Nanobody mutations against a Clostridium tetani DUF5301 protein

The target is a DUF5301 domain-containing protein from Clostridium tetani.

Target sequence: MEVPNPEDLSSITFINVVNEKGIERVIVYEQSDIYKLLEVFKNSKKTNKESISDLPNKTKFNAIFFNFTSGGNNLRSIYEENEVFYIHQPYNGVFKLGSNDLYVLDEIIEKGKKESISMQLEDILKDNFKR

Starting nanobody binder, numbered sequentially along the chain: QVQLQESGGGLVQAGGSLRLSCAASGTSSGVFRMGWYRQAPGKQREWVAGIKYDGSTDYADFVKGRFTISRDNAKNTVFLQMNSLKPEDTAVYYCNRIFNLVRSDDEPWGKGTQVTVSS

The predicted pose of the binder on its target:
């Protein structure tokens, strides 16, 4: 999939979403980690699944914000279906993650500071969604 | 669906040793971090040890120096070597995946494997 240049991002935010509520947040600031994360997204393989919405039609997923140094962000989502993880790119498609990609994502998120939150998904999107 | 199968428990005398195994199936790639937990009758389940994909480990204080966690990534299998066993180590032992991405299902617990340490 197409991804921003790493040098244009200040951070990448991961939010665990369950039943329309963000419950945990991790923010990745390290440029080497941002680069690795963007390579995971860039190298993911497109599927025949369609994206016709801002979000996947799932009650459980990770909301992911690419935060620009200039302000604003781009949204992606990661969800699991039948033991396979997918990236949902709004209106552009659904992409499959492999095992090595999942390992990279998990290790980077694990290094971050986990913050418990309690925010409605609507409020998260209002504050973070570009356009 | 991920399935977890614990094995290797049994009855052993105090001071003895056991080696537990945990096989994870249902995904070729999904074992990043694994943990062992235990639950004694009438007590809450407690974390015992954890291992990352790269082999780095962490232990609860009550088992440090006695238990060793290891993994075989090719077989998606995690092991717990338990040495110098004490009667207070008597419990059902469970393994589970630790994963930072949100799952579609609650991660199920296996049936566990009984460890009984007699004095």
């Amino acid at each position: 999939m197409e991804v921003p240049n790493p040098e244009d991002l200040s951070s990448i935010t991961f939010i665990n979403v369950v039943n329309e509520k963000g419950i945990e947040r991790v923010i990745v600031y390290e440029q080497s980690d941002i680069y690795k994360l963007l390579e995971v997204f860039k190298n993911s393989k497109k599927t025949n699944k369609e994206s016709i919405s801002d979000l996947p039609n799932k009650t459980k997923f990770n909301a992911i914000f690419f935060n620009f140094t200039s302000g604003g962000n781009n949204l992606r989502s990661i969800y699991e279906e039948n033991e396979v993880f997918y990236i949902h790119q709004p209106y552009n498609g659904v992409f499959k993650l492999g095992s090595n990609d999942l390992y990279v994502l998990d290790e980077i998120i694990e290094k971050g500071k986990k913050e418990s939150i309690s925010m409605q998904l609507e409020d998260i999107l209002k504050d973070n969604f570009k356009r | 669906q991920v399935q977890l199968q614990e094995s290797g428990g049994g009855l052993v005398q105090a001071g003895g040793s056991l080696r537990l195994s945990c096989a994870a199936s249902g995904t070729s790639s999904g074992v990043f971090r694994m943990g062992w937990y235990r639950q004694a009758p009438g007590k809450q389940r407690e974390w015992v040890a954890g291992i990352k994909y790269d082999g780095s480990t962490d232990y609860a204080d009550f088992v440090k120096g006695r238990f060793t966690i290891s993994r075989d990534n090719a077989k998606n299998t995690v092991f717990l070597q338990m040495n110098s066993l004490k009667p207070e180590d008597t419990a059902v032992y469970y393994c589970n995946r630790i994963f930072n991405l949100v799952r579609s299902d609650d991660e199920p617990w296996g049936k566990g494997t009984q460890v009984t340490v007699s004095s």

All structures are computer models, and the binding outcomes drawn from them are predictions, not measurements.

What does G26S, in CDR1 of the starting template, do to predicted affinity?

Result: It stays about level, and the template is kept. Glycine and serine both only graze target E83, so the added hydroxyl appears to contribute little.

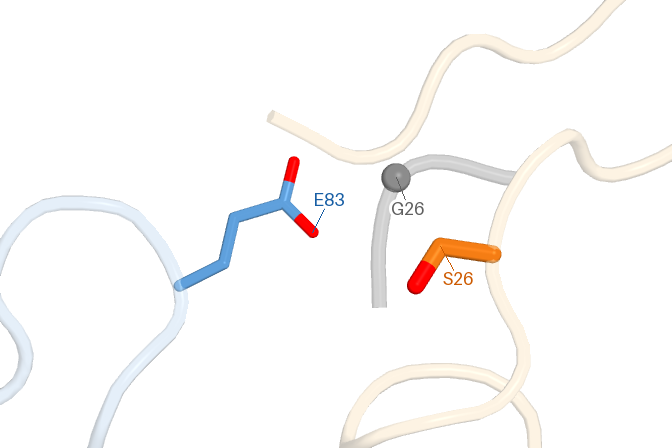
G26S beside target E83, with the old side chain gray, the new one orange and target residues blue. Dashes in these pictures mark polar contacts in a single prediction; the text follows the consensus of the predictions, so the two can differ.

How does S104W, in CDR3, fare?

Result: It ranks lower and is dropped. Binder S104 rests against target E80 and hydrogen-bonds to it through the backbone. The tryptophan variant cannot be placed reliably, so crowding by the large ring is only a possible explanation.

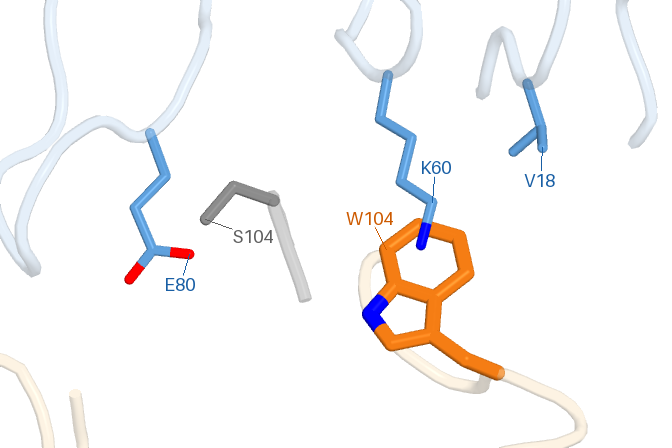
S104W overlaid on the earlier pose, with target V18, K60 and E80.

What happens with T27Y in CDR1?

Result: The rank hardly moves, so the template stands. Threonine brushes target E83, while tyrosine finds no lasting partner. Binder F99 picks up contact with target L102, without evident benefit.

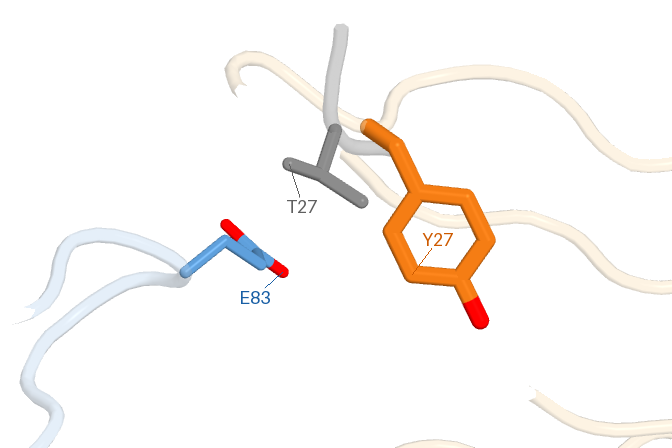
T27Y shown with target E83.

How does the CDR1 mutation S29R compare with the template?

Result: Predicted affinity is similar, and the mutation is not kept. Serine lightly touches target S99, and arginine makes no consistent contact, suggesting its charge goes unused. Elsewhere, binder R103 gains packing against target F85.

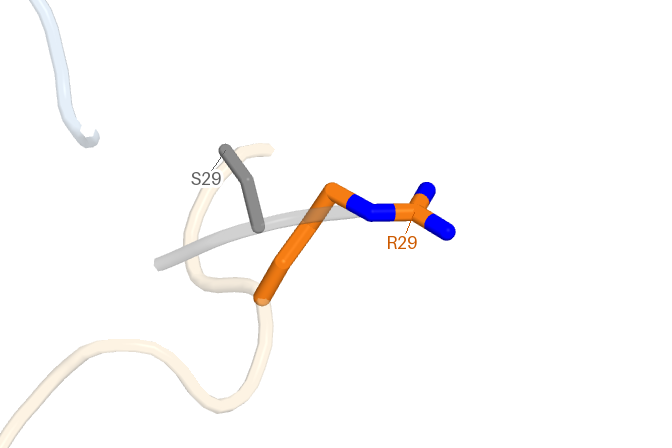
S29R, with the old binder overlaid on the new pose and no target residue near enough to draw.

What is the effect of T27K?

Result: It ranks alongside the template, which remains. Lysine could in principle pair with the acidic target E83, but like threonine it only skims it. Binder F99 again gains contact with target L102.

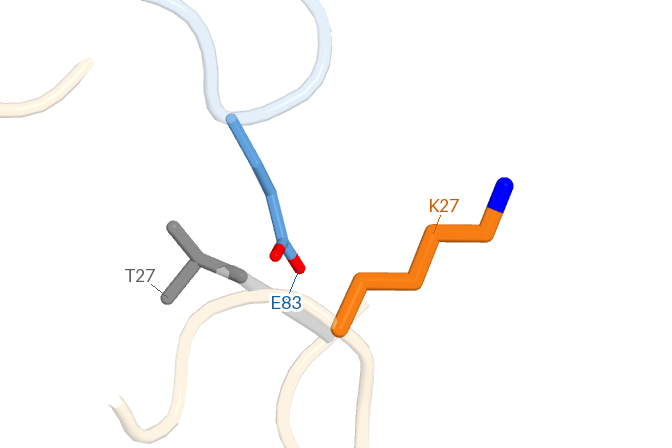
T27K shown with target E83.

Where does L101W, in CDR3, rank?

Result: Lower than the template, so it is discarded. Binder L101 nestles against target N62, F85 and I109, a largely hydrophobic patch. Tryptophan may be too bulky for it, though the variant's pose is too uncertain to show this.

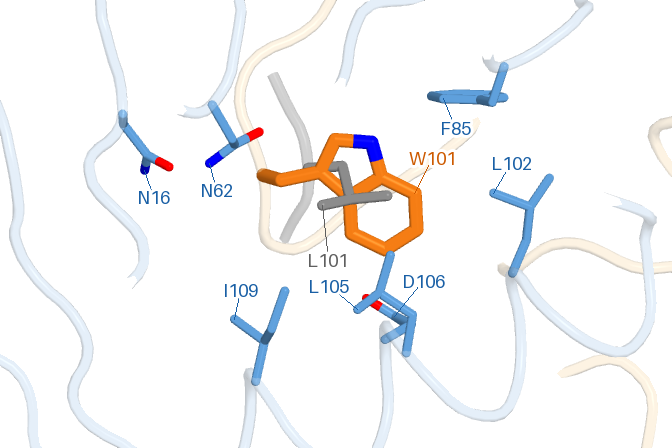
L101W among target N16, N62, F85, L102, L105, D106 and I109.

What follows from R33L in CDR1?

Result: Predicted affinity is much lower, and arginine stays. Binder R33 forms salt bridges with D106 and E110 on a target helix. Leucine cannot make these and may suit such polar surroundings poorly, but no dependable pose is available to confirm the cause.

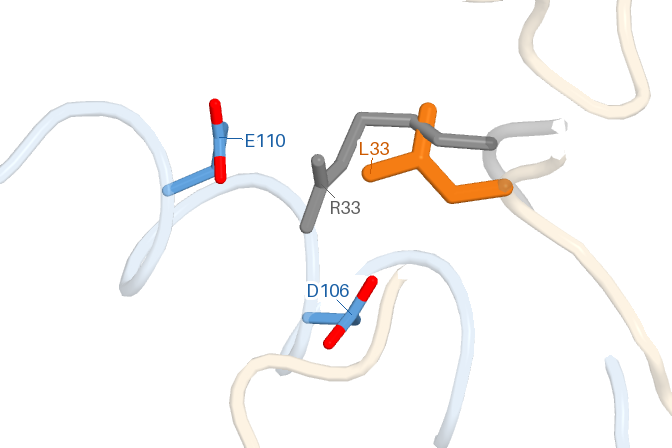
R33L shown with target D106 and E110.

How does L101T turn out?

Result: It is predicted to impair binding and is set aside. Threonine is shorter and more polar than leucine, and may cover target N62, F85 and I109 less well. As with tryptophan, the variant's placement is doubtful.

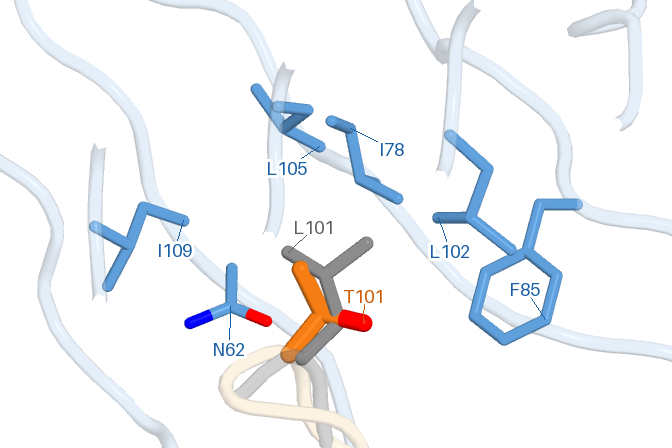
L101T among target N62, I78, F85, L102, L105 and I109.

What does G26Y do?

Result: The ranking is essentially unchanged, as is the template. Glycine's faint contact with target E83 goes, and tyrosine gains nothing stable. Binder F99 meets target L102 while binder F32 leaves target Y103. Position 26 seems indifferent to side-chain size.

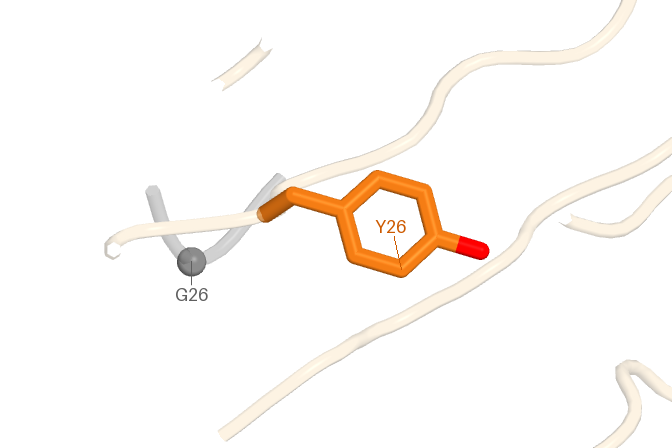
G26Y, with the old binder overlaid on the new pose and no target residue within drawing range.

How does T27S compare?

Result: It ranks about the same and is not adopted. Serine grazes target E83 just as threonine does. With small, aromatic and charged residues all tolerated, this side chain probably carries little of the interface.

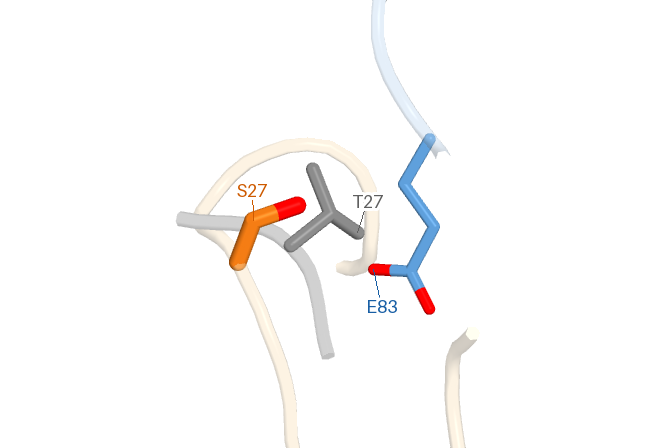
T27S shown with target E83.

What is the outcome of F99L in CDR3?

Result: It is predicted to improve binding and becomes the template. Phenylalanine lies against target F85, and leucine keeps that contact while also reaching target D106. Binder V31, L101 and P108 gain packing on target Y103, L105 and E83, respectively, although binder V102 loses its packing on target N62. The smaller, more flexible hydrophobic side chain may let the neighboring loops settle closer.

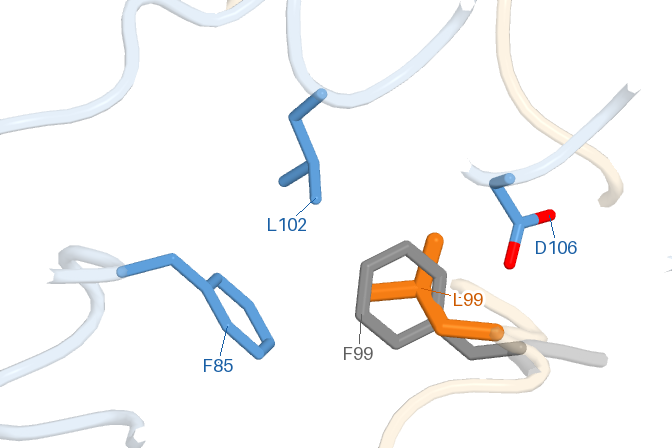
F99L shown with target F85, L102 and D106.

On the F99L template, how does L101I fare?

Result: Predicted affinity is lower, so leucine is retained. Isoleucine keeps the contacts with target N62, F85, L105 and I109, adds F14 and I78, and makes a backbone hydrogen bond to target D106. However, binder N100 loses its hydrogen bond to the target D106 backbone, binder V31 leaves target Y103, and binder R33 trades target E110 for E107. Branching next to the backbone may shift the loop, so touching more residues need not mean a better fit.

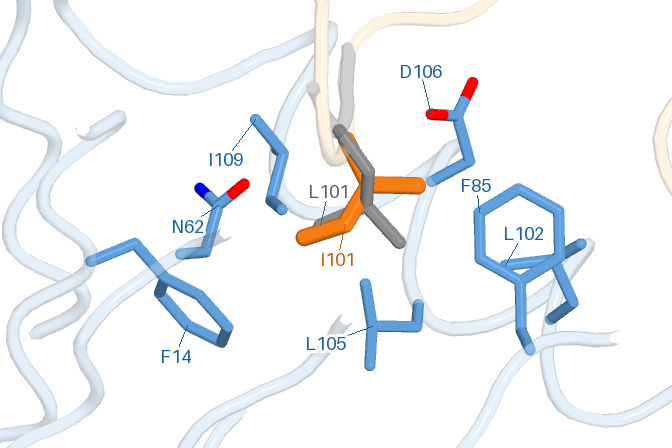
L101I among target F14, N62, F85, L102, L105, D106 and I109.

What comes of Y53F in CDR2?

Result: It ranks level with the template and is left out. Tyrosine has no persistent contact here, and phenylalanine only brushes target Y103, so the hydroxyl seems dispensable in this template.

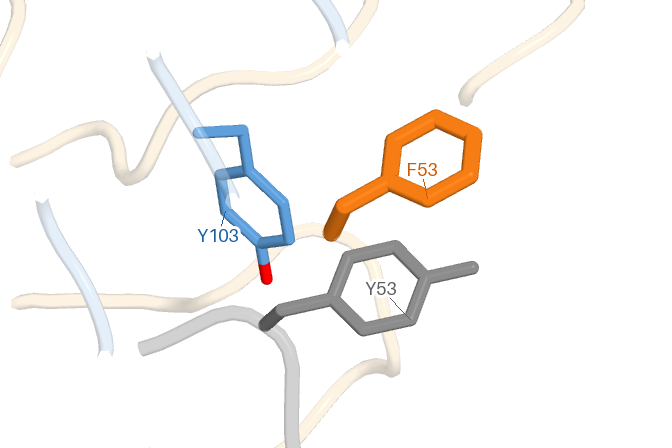
Y53F shown with target Y103.

How does V102R, in CDR3, affect predicted binding?

Result: It ranks far lower and is rejected. Valine sits against target N16, K60 and F61, with its backbone hydrogen-bonded to target N62. Arginine gives these up to pack and form a salt bridge with target E80. Binder V31, L99 and L101 also lose contacts. A long, positive side chain probably fits badly in valine's place beside target K60, and the new charge pair does not appear to compensate.

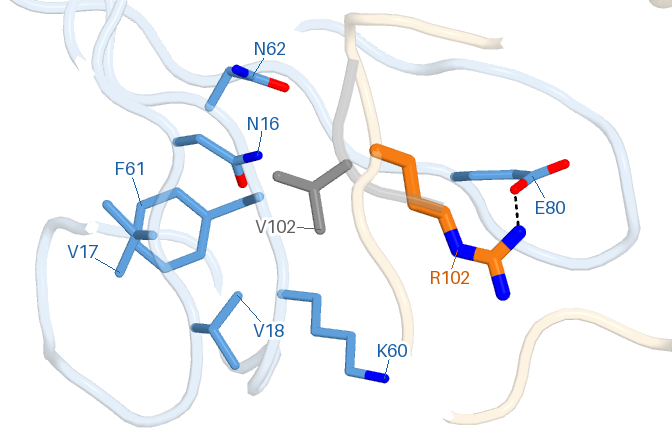
V102R shown with target N16, V17, V18, K60, F61, N62 and E80.

What does R33H do in CDR1?

Result: Predicted affinity is much higher, and the R33H/F99L design becomes the template. The salt bridges to target D106 and E110 give way to histidine packing on target Y103, with a hydrogen bond from the binder backbone to the same residue. Binder F32 gains target E83 and F85, and the backbone of binder V31 bonds to target S99. Some contacts lapse, including binder V2's hydrogen bond to target E83 and binder L99's packing on target D106.

The salt bridges are evidently not essential to the prediction, yet R33L, tried on the earlier template, suggests that merely removing them is not enough. Histidine's compact, polar ring may suit both the tyrosine and the nearby acids, letting CDR1 reseat.

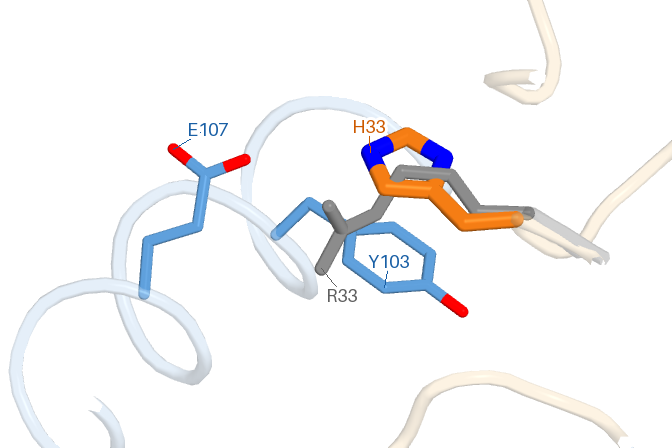
R33H, with the old binder overlaid on the new pose, beside target Y103 and E107.

On this template, where does I98F, in CDR3, rank?

Result: Far lower, so isoleucine stays. The backbone of binder I98 hydrogen-bonds to target Y103, whereas phenylalanine holds no lasting contact. Binder V31 loses target S99, and binder F32 loses target E83 and F85, despite gains such as a salt bridge from binder R103 to target E80. Since the original bond comes from the backbone, the larger ring probably acts indirectly, by disturbing how the loops sit.

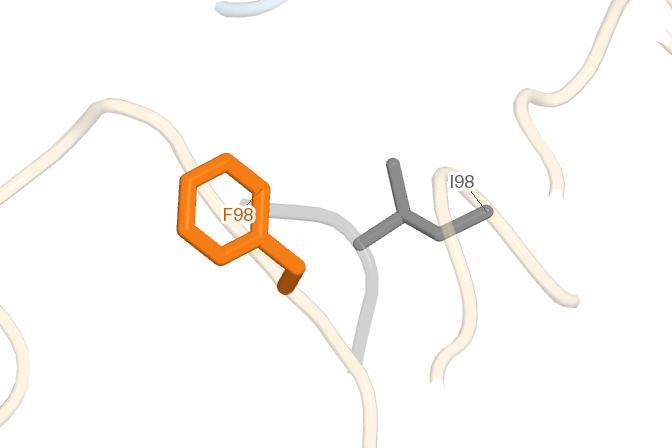
I98F, with no target residue close enough to draw.

What is the effect of R103G in CDR3?

Result: It is predicted to impair binding severely and is not kept. Arginine only skims target K60 and E80 in this template, and glycine does likewise while also grazing target F85, so the local contacts do not explain the drop. Farther away, binder V31 loses target S99 and binder F32 loses target E83 and Y103. Glycine may make CDR3 too flexible, or remove a charge that helps near the acidic target surface.

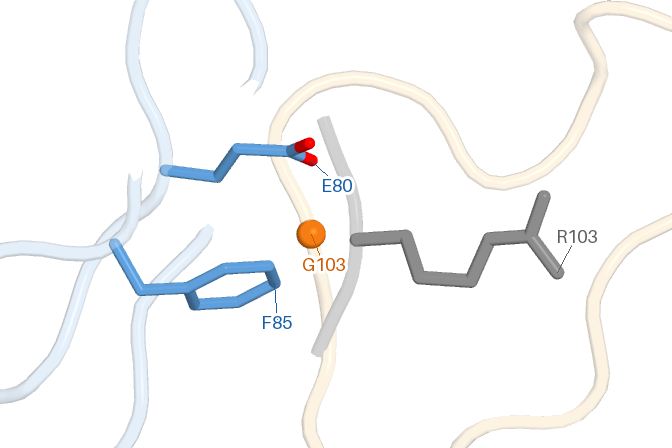
R103G shown with target E80 and F85.

The best design overall is R33H/F99L, which ranks far above the start and has a confidently modeled interface.

Final sequence: QVQLQESGGGLVQAGGSLRLSCAASGTSSGVFHMGWYRQAPGKQREWVAGIKYDGSTDYADFVKGRFTISRDNAKNTVFLQMNSLKPEDTAVYYCNRILNLVRSDDEPWGKGTQVTVSS

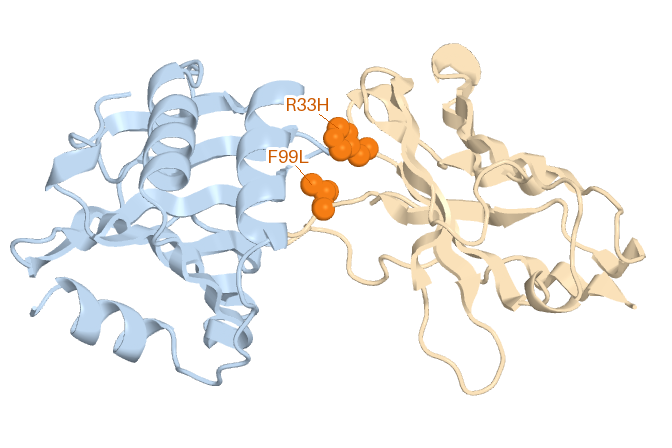
The final complex, with the target pale blue, the binder pale orange and the mutated side chains as orange spheres.

What does this target want from a binder? The predictions favor closely fitting hydrophobic side chains in CDR3: leucine at 99 against target F85, L102 and Y103; leucine at 101 against target N62, F85, L105 and I109; and valine at 102 against target N16 and K60 to N62. In CDR1, they favor histidine at 33, which joins binder F32 against target Y103.

Polar contacts surround this core in the final model. Binder N100 hydrogen-bonds to target D106 and E110, binder R97 pairs with target E80, and binder D106 pairs with target K60, though none of these is tested by mutation. The predictions also favor keeping isoleucine at binder position 98, arginine at 103 and a small serine at 104.

The mutations tried at binder positions 26, 27, 29 and 53 make little difference. Those to avoid, by these predictions, are large rings at 98, 101 or 104, beta-branched residues at 101, arginine at 102, glycine at 103 and leucine at 33.